# Fitting a minibinder to the helical face of a bAvd-like protein

A tyrosine is the landmark of this site, offering its aromatic ring on a helical face that also carries a second tyrosine, several isoleucines and a scattering of charges. The target is a bAvd-like domain-containing protein from Eubacteriales, and the binder is an 81-residue minibinder. All structures and binding effects here come from computation, not measurement.

Target sequence: MQQEKFKVIGYIRNLINNVDKNLENFPKKDIEIKNRIRNSSYDLLELAYEANTTEDDGIKISIINKCIAKAKIIDFLVNLSYEKQIINNKRYIKFGESIDEIIKYLVGWKKSIKNQ

Starting binder: MKLTKEEARRMAEDVVESGSSEVIIAYASLFGDNPSTSPDLLSTVFDNLEFALGANERGEMDDETLAELVQTRFTILGRAN

The two are predicted to dock like this:
């Protein structure tokens, strides 16, 4: 069904809000990591909107795969931020949960297209 | 299901040592009726378990955080369908 795409857009918007709220105190030496997380989260939302407005199923699936790749690089950058001790345990767990939910719903969206 | 710290470590160790998506799925089935079989989600969870277990073994992540990470990731996997 179409419920997965509505959920994933909501989860991506929530990720962007959490990035704005929880990454504001990055050390200046690590600011590029913060910028890449923020910009990648915006790219992820843009790709999700592009997939939603695309009618060709093959192209739509290709764009959703790019969304998954973008979510995975955000996940890596969050791991790196934790390893550098920039974000605490609670933030690390919350970001990881958010990213897994996004990937879960992207996969569900892709599967729903293939089953039509 | 609620994991103790020891159970969570054992699960993370089993997954990472096996490198097997079947082990991940088997553990995920304890957390929900329809565990994910998607390579995209399974590989992400594997990568995070490997990272977290490594950080825990180096003393950078405490046992409570490891347990919470394992709990949340498998809860998501078990309810993915």
């Amino acid at each position: 069904m179409q419920q997965e795409k509505f959920k994933v857009i909501g989860y991506i918007r929530n990720l962007i809000n959490n990035v704005d709220k929880n990454l504001e105190n990055f050390p200046k030496k690590d600011i590029e990591i913060k910028n890449r997380i923020r910009n990648s989260s915006y790219d992820l939302l843009e790709l999700a909107y592009e997939a939603n407005t695309t009618e060709d199923d093959g192209i739509k699936i290709s764009i959703i795969n790019k969304c998954i790749a973008k979510a995975k690089i955000i996940d890596f950058l969050v791991n790196l931020s934790y390893e550098k001790q920039i974000i605490n345990n609670k933030r690390y767990i919350k970001f990881g949960e958010s990213i897994d939910e996004i990937i879960k719903y992207l996969v569900g969206w892709k599967k729903s297209i293939k089953n039509q | 299901m609620k994991l103790t710290k020891e159970e969570a470590r054992r699960m993370a160790e089993d997954v990472v040592e096996s490198g097997s998506s079947e082990v991940i799925i088997a553990y995920a089935s304890l957390f929900g009726d329809n565990p994910s079989t998607s390579p995209d989600l399974l590989s992400t969870v594997f990568d995070n378990l490997e990272f977290a277990l490594g950080a825990n073994e180096r003393g950078e992540m405490d046992d409570e955080t490891l347990a919470e990470l394992v709990q949340t990731r498998f809860t998501i996997l078990g309810r993915a369908n």

The binder docks mainly through helices 3 and 4. On helix 3, Asp40 pairs with target Lys110, and Phe51 lies against target Asn79, Tyr82, Glu83 and the landmark Tyr92. On helix 4, Arg73 pairs with target Asp100. Each variant is built on the best design so far and compared with it, and edits carry forward only where stated.

## 1. L69V/I76V

Introduced into the binder, L69V/I76V improves the predicted affinity. Val69 keeps the leucine's contacts with target Tyr92 and Ile93. Val76 gives up target Glu97, stays against Asp100 and Glu101, and gains a backbone hydrogen bond to Lys104.

Nearby, binder Arg73 adds a salt bridge to target Asp75 and a hydrogen bond to the backbone of Gly96. The smaller side chains may let helix 4 settle more snugly, though neither edit can be credited alone. Both carry forward.

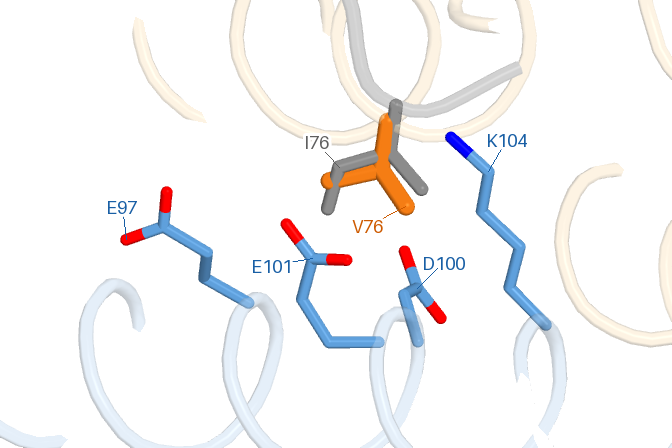
I76V, with the old side chain in gray, the new one in orange, and target Glu97, Asp100, Glu101 and Lys104 in blue. Dashes in these pictures mark polar contacts in a single prediction; the text goes by what most predictions agree on, which may be fewer bonds.

## 2. F51V/R79M

With F51V/R79M, the binder is predicted to grip the target far worse. Val51 still touches target Asn79 and Glu83 but reaches neither tyrosine. In the binder's tail, Met79 loses the backbone hydrogen bond to target Lys104. Either loss could contribute.

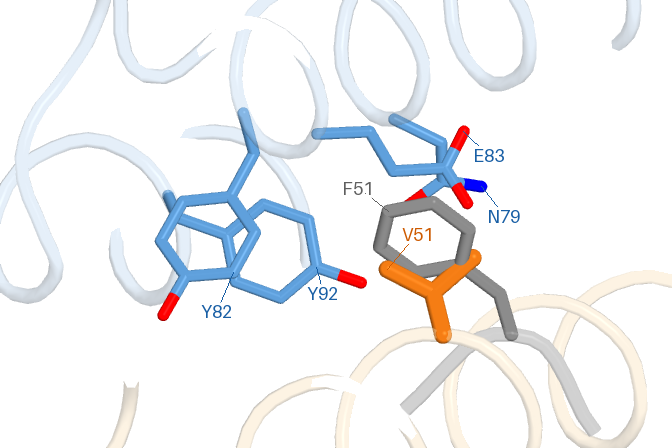
F51V beside target Asn79, Tyr82, Glu83 and Tyr92.

## 3. A55M

In terms of modelled binding, A55M is neither a gain nor a loss. Ala55 on helix 3 has no stable contact, whereas methionine reaches target Tyr82 and Glu83, and binder Arg58 gains a salt bridge to that glutamate. The cost of ordering a flexible side chain may offset the new contacts. The edit is not kept.

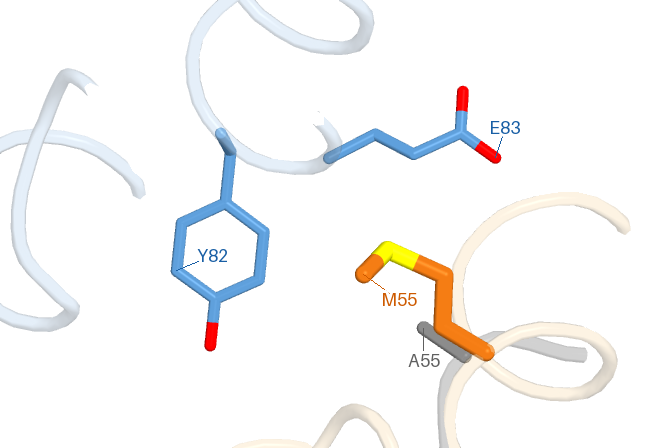
A55M with target Tyr82 and Glu83.

## 4. F51N/D62H

Evaluated computationally, F51N/D62H hurts binding badly. Asn51 replaces the ring's broad packing with a hydrogen bond to target Asn79, and binder Met61 comes off target Tyr92. Binder loop residue 62 only grazes target Asn89 as aspartate and makes no lasting contact as histidine, so the missing ring is the likelier cause.

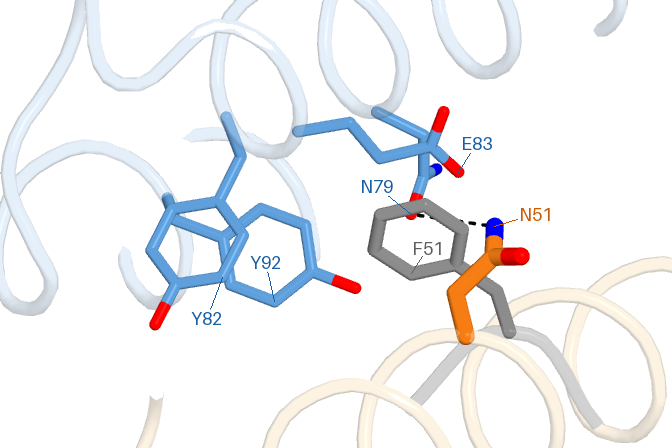
F51N among target Asn79, Tyr82, Glu83 and Tyr92.

## 5. F51L/M61V

F51L/M61V gives a predicted affinity that is severely compromised. Leu51 holds target Asn79 and Tyr82 but loses Glu83 and Tyr92. In the binder loop, Met61 rests on both tyrosines, while the shorter valine merely brushes target Tyr82 and Asn89. Both edits thin the cover over the same aromatic patch, which plausibly explains the drop.

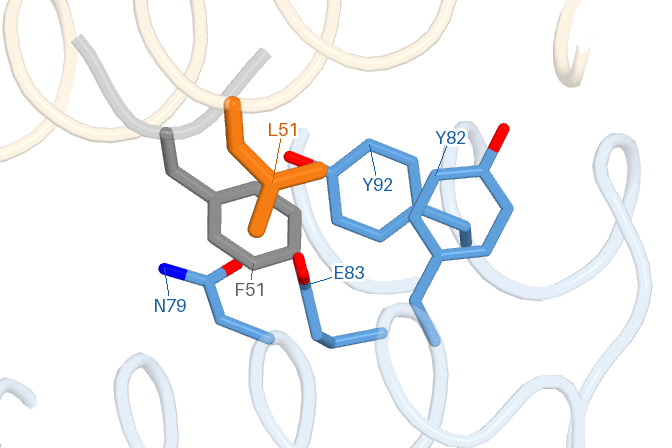
F51L with target Asn79, Tyr82, Glu83 and Tyr92.

## 6. F51L/R73H

With F51L/R73H, the binder is expected to grip about as well as before, but in a different pose. Leu51 now meets target Lys72. His73 lies against target Ile73 and Phe76, and the arginine's salt bridges to target Asp75 and Asp100 are gone. Because the interface has changed, this tie says little about either edit in the original pose. Neither is kept.

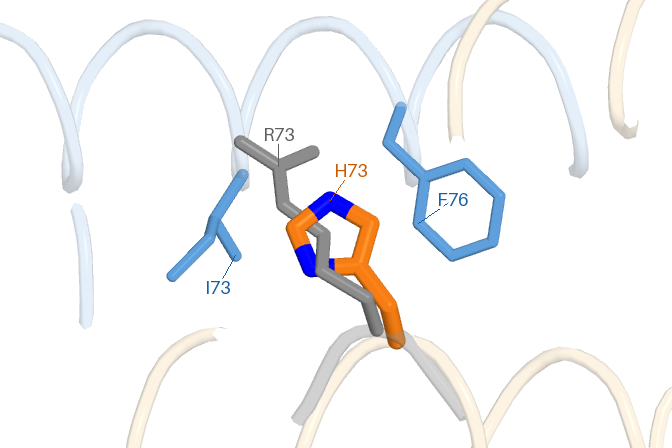
R73H near target Ile73 and Phe76, with the old binder laid onto the new pose.

## 7. S38L

For predicted binding, S38L is a large step backward. This binder loop position touches target Val107 with either side chain. Binder Thr44 loses its hydrogen bond to target Lys72, which gains a salt bridge with binder Asp40. Leucine may suit the loop leading into helix 3 less well, but these small contact changes do not explain so large a loss.

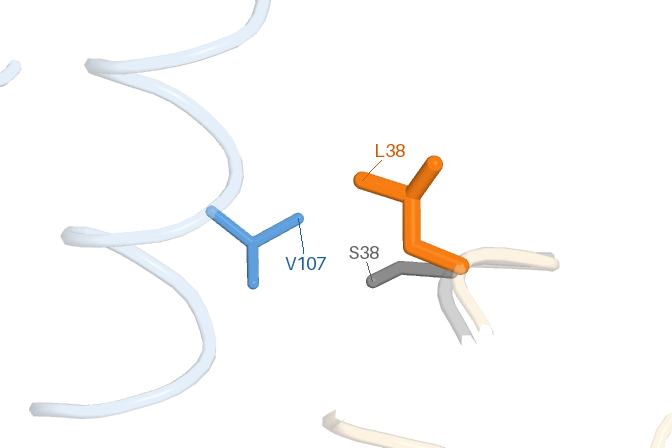
S38L next to target Val107.

## 8. F51L

Evaluated on its own, F51L sharply weakens computed binding. Leucine still touches target Asn79, Tyr82, Glu83 and Tyr92. Farther along the helix, however, binder Asp40 loses its salt bridge to target Lys110, and binder Thr44 its hydrogen bond to target Lys72.

This variant isolates position 51, and being hydrophobic is not enough there. A flat ring probably fills the space and seats the helix in a way that a branched side chain cannot.

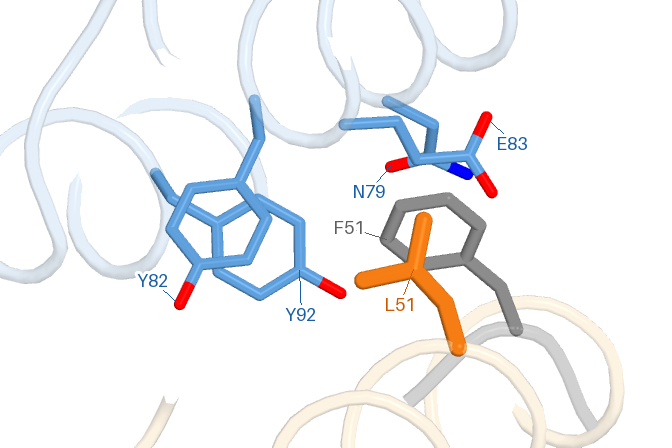
F51L against target Asn79, Tyr82, Glu83 and Tyr92.

## 9. F51R/R79S

Introduced together, F51R/R79S leave the predicted affinity much reduced. Arg51 forms a salt bridge with target Glu83 but gives up both tyrosines, and binder Met61 also loses target Tyr92. Ser79 preserves the backbone hydrogen bond to target Lys104 and adds one from its side chain. The likely lesson is that a charge pair is a poor trade for aromatic packing here.

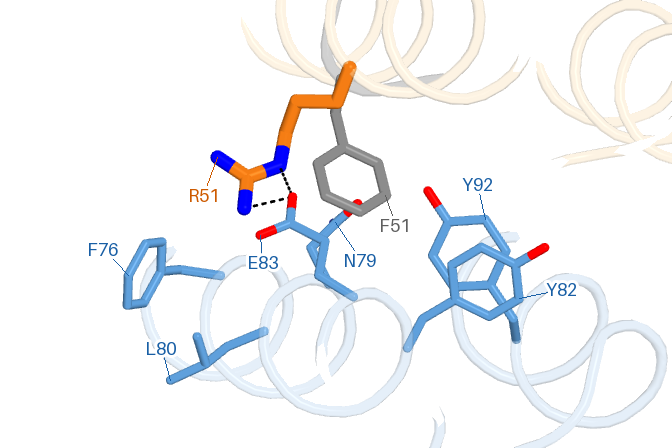
F51R with target Phe76, Asn79, Leu80, Tyr82, Glu83 and Tyr92.

## 10. L41I/R73E

With L41I/R73E, the modelled grip is far worse, and no reliable pose emerges. In the best design so far, Leu41 sits against target Ile103 and Lys104, while Arg73 bridges target Asp75 and Asp100. A glutamate between those carboxylates should be repelled, although the altered branching at binder position 41 could also matter.

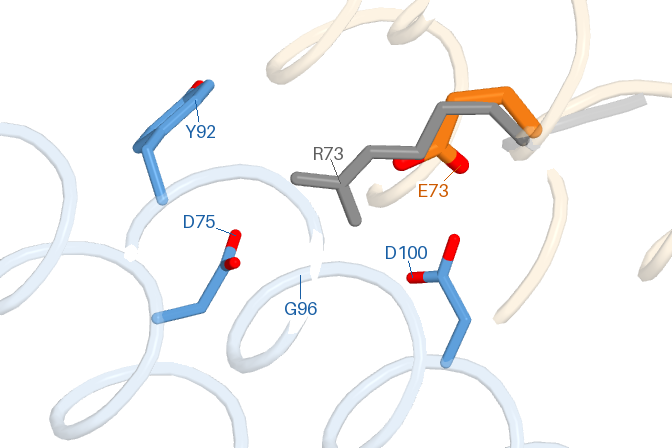
R73E laid onto the earlier design's pose, with target Asp75, Tyr92, Gly96 and Asp100.

## 11. D40E/F51P

In terms of predicted binding, D40E/F51P is a major setback. Glu40 retains the aspartate's contacts with target Ile68, Lys72 and Lys110 and adds Val107. Pro51 hardly reaches target Asn79. Proline is the stronger suspect, since it both removes the aromatic ring and tends to disrupt a helix.

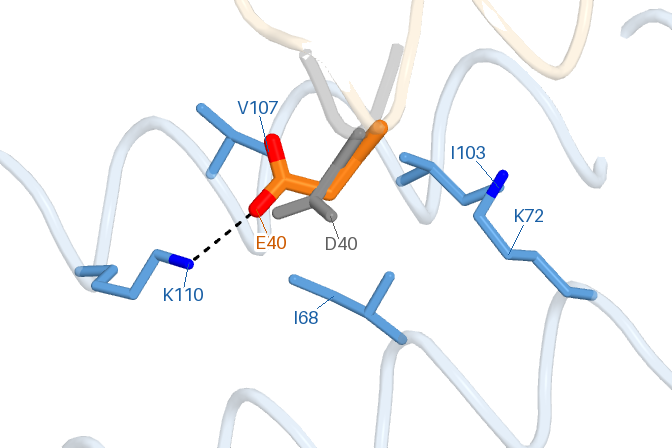
D40E with target Ile68, Lys72, Ile103, Val107 and Lys110.

## 12. R79K/N81Q

When modelled, R79K/N81Q hurts binding. Lys79 keeps the backbone hydrogen bond to target Lys104. Binder Asn81 rests against that lysine and hydrogen bonds to its backbone, but the longer glutamine holds neither contact. The tail may need the shorter amide's reach, though the two edits are not separated.

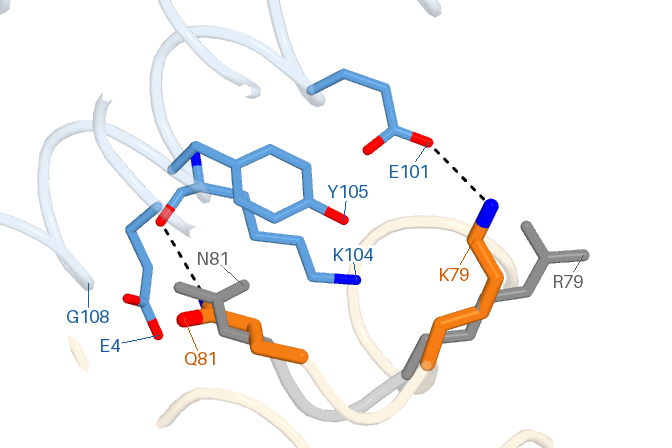
N81Q and R79K near target Glu101, Lys104, Tyr105 and Gly108.

## 13. T72R

Introduced into helix 4, T72R lowers the predicted affinity. Threonine touches target Glu97, while arginine also forms a salt bridge with it and reaches target Ile93. The contacts look richer and do not account for the loss.

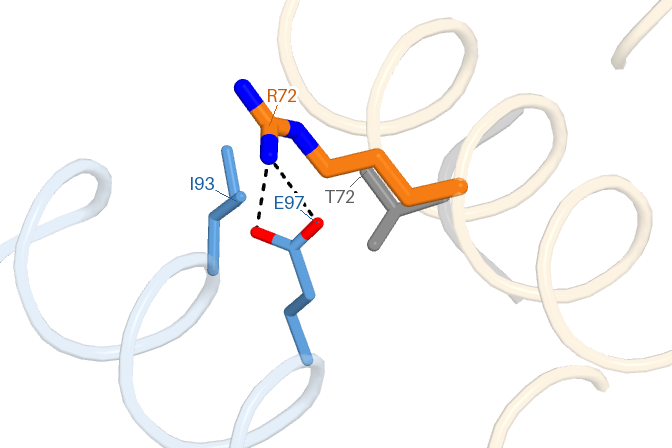
T72R beside target Ile93 and Glu97.

## 14. T44D/F51M

With T44D/F51M, the binder is predicted to hold far more weakly, and its placement is uncertain. The original Thr44 hydrogen bonds to target Lys72 and lies against Ile103. Aspartate would put a charge beside that nonpolar side chain, while methionine removes the binder's ring at 51. Either could be costly.

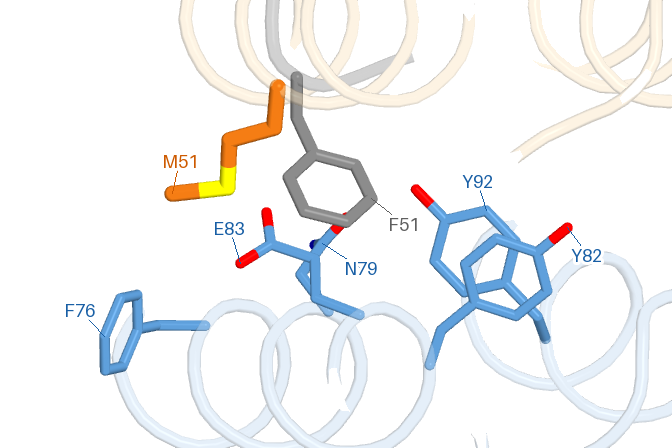
F51M with target Phe76, Asn79, Tyr82, Glu83 and Tyr92.

## 15. E60K/T72V

In computed binding, E60K/T72V is an improvement over the best design so far. Glu60 in the binder loop sits close to the like charge of target Glu83. Lysine removes that mismatch and makes a backbone hydrogen bond to target Tyr82, and binder Arg58 now pairs with target Glu83.

Val72, nearly the same shape as threonine, stays against target Glu97. Relief of repulsion is the more visible explanation, but the gain belongs to the pair. Both carry forward.

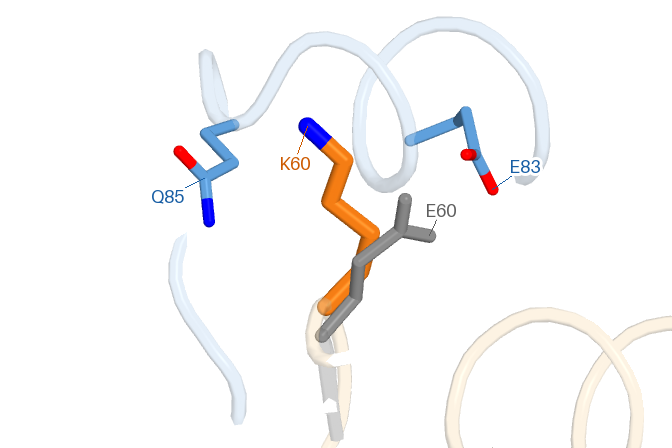
E60K near target Glu83 and Gln85.

## 16. A55F

Evaluated in the model, A55F helps binding. Where alanine only skims target Glu83, phenylalanine covers Asn79, Tyr82, Glu83 and Tyr92. Binder Phe51 hands over the last three and picks up target Phe76.

Two rings now share a wider aromatic surface. A rigid ring may do this better than the methionine of variant 3, which does not reach target Tyr92, although that comparison involves different parent designs. A55F carries forward.

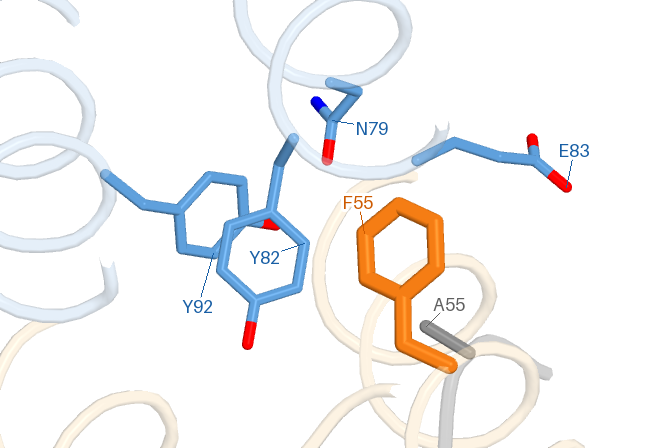
A55F with target Asn79, Tyr82, Glu83 and Tyr92.

## 17. N48D/R58K

Placed in helix 3, N48D/R58K compromises the expected affinity. Asn48 hydrogen bonds to target Asp75 and Asn79. Aspartate keeps only the latter bond and brings negative charge close to target Asp75 and Asp100. Lys58 drops the salt bridge to target Glu83, and binder Phe51 returns to the tyrosines as Phe55 partly withdraws. Both edits appear to worsen the electrostatic match.

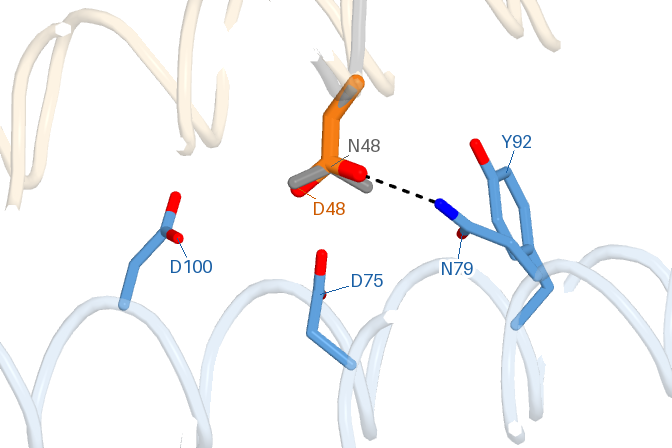
N48D among target Asp75, Asn79, Tyr92 and Asp100.

## 18. L41Y/V69Y

With L41Y/V69Y, the computed grip is far worse, with no trustworthy pose to inspect. Before the edits, Leu41 fits against target Ile103 and Lys104, and Val69 against target Tyr92 and Ile93. Tyrosine may simply be too bulky at one or both positions.

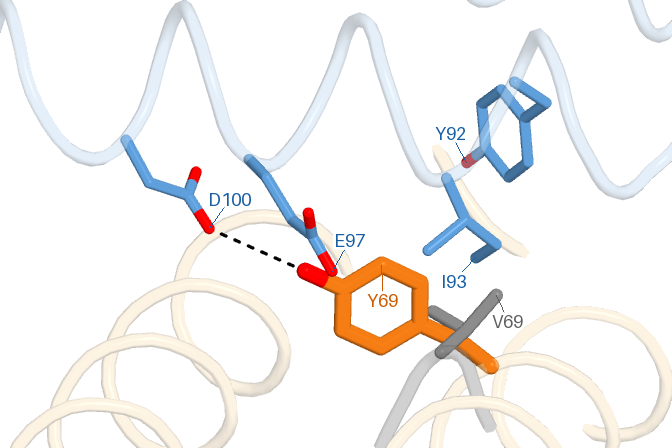
V69Y with target Tyr92, Ile93, Glu97 and Asp100.

## 19. D62M/E68A

For predicted binding, D62M/E68A is a long step backward, and the binder cannot be placed with confidence. Its original Asp62 makes only glancing contact with target Asn89, and its Glu68 leans on target Ile93. Such modest contacts do not explain the result. An effect on the binder's own structure around the start of helix 4 is possible.

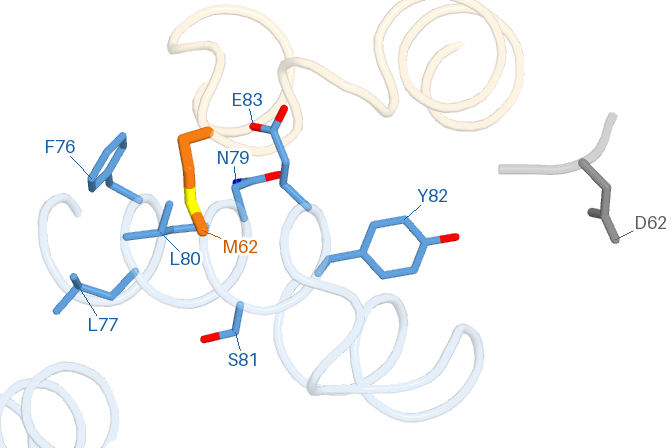
D62M laid onto the earlier design's pose, with target residues including Phe76, Asn79, Tyr82 and Glu83.

## The final design and what the target wants

The best design overall is variant 16, which carries A55F/E60K/L69V/T72V/I76V. It is predicted to bind far better than the start, with a confidently modelled interface.

Final binder: MKLTKEEARRMAEDVVESGSSEVIIAYASLFGDNPSTSPDLLSTVFDNLEFALGFNERGKMDDETLAEVVQVRFTVLGRAN

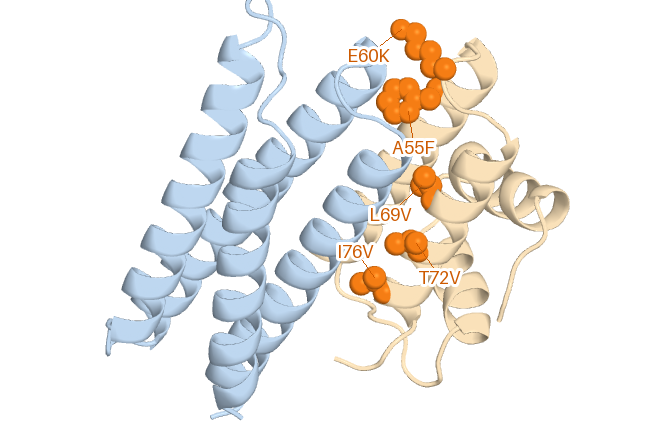
The final complex, with the target in pale blue, the binder in pale orange, and side chains that differ from the start as orange spheres.

The predictions favor phenylalanines at binder positions 51 and 55, supported by Met61, over the patch formed by target Phe76, Tyr82 and Tyr92. On helix 4 they favor compact side chains, with valine at 69, 72 and 76, although each arrives as part of a pair of edits.

Around that packing, the favored design matches the target's charges. Binder Arg73 bridges target Asp75 and Asp100, with the binder's neutral Asn48 alongside, and binder Arg58 and Lys60 sit by target Glu83. At the other end, binder Asp40, Ser43 and Thr44 engage target Lys72, with the aspartate also reaching target Lys110, while binder Leu41 covers target Ile103.

The predictions argue most directly against leucine at binder positions 38 or 51 and arginine at 72. Paired edits also caution against other replacements of Phe51, acids at 44, 48 or 73, tyrosines at 41 and 69, and casual changes to Asp62, Glu68 or the tail. Across this site, they favor fitting shape and matching charge over simply adding contacts.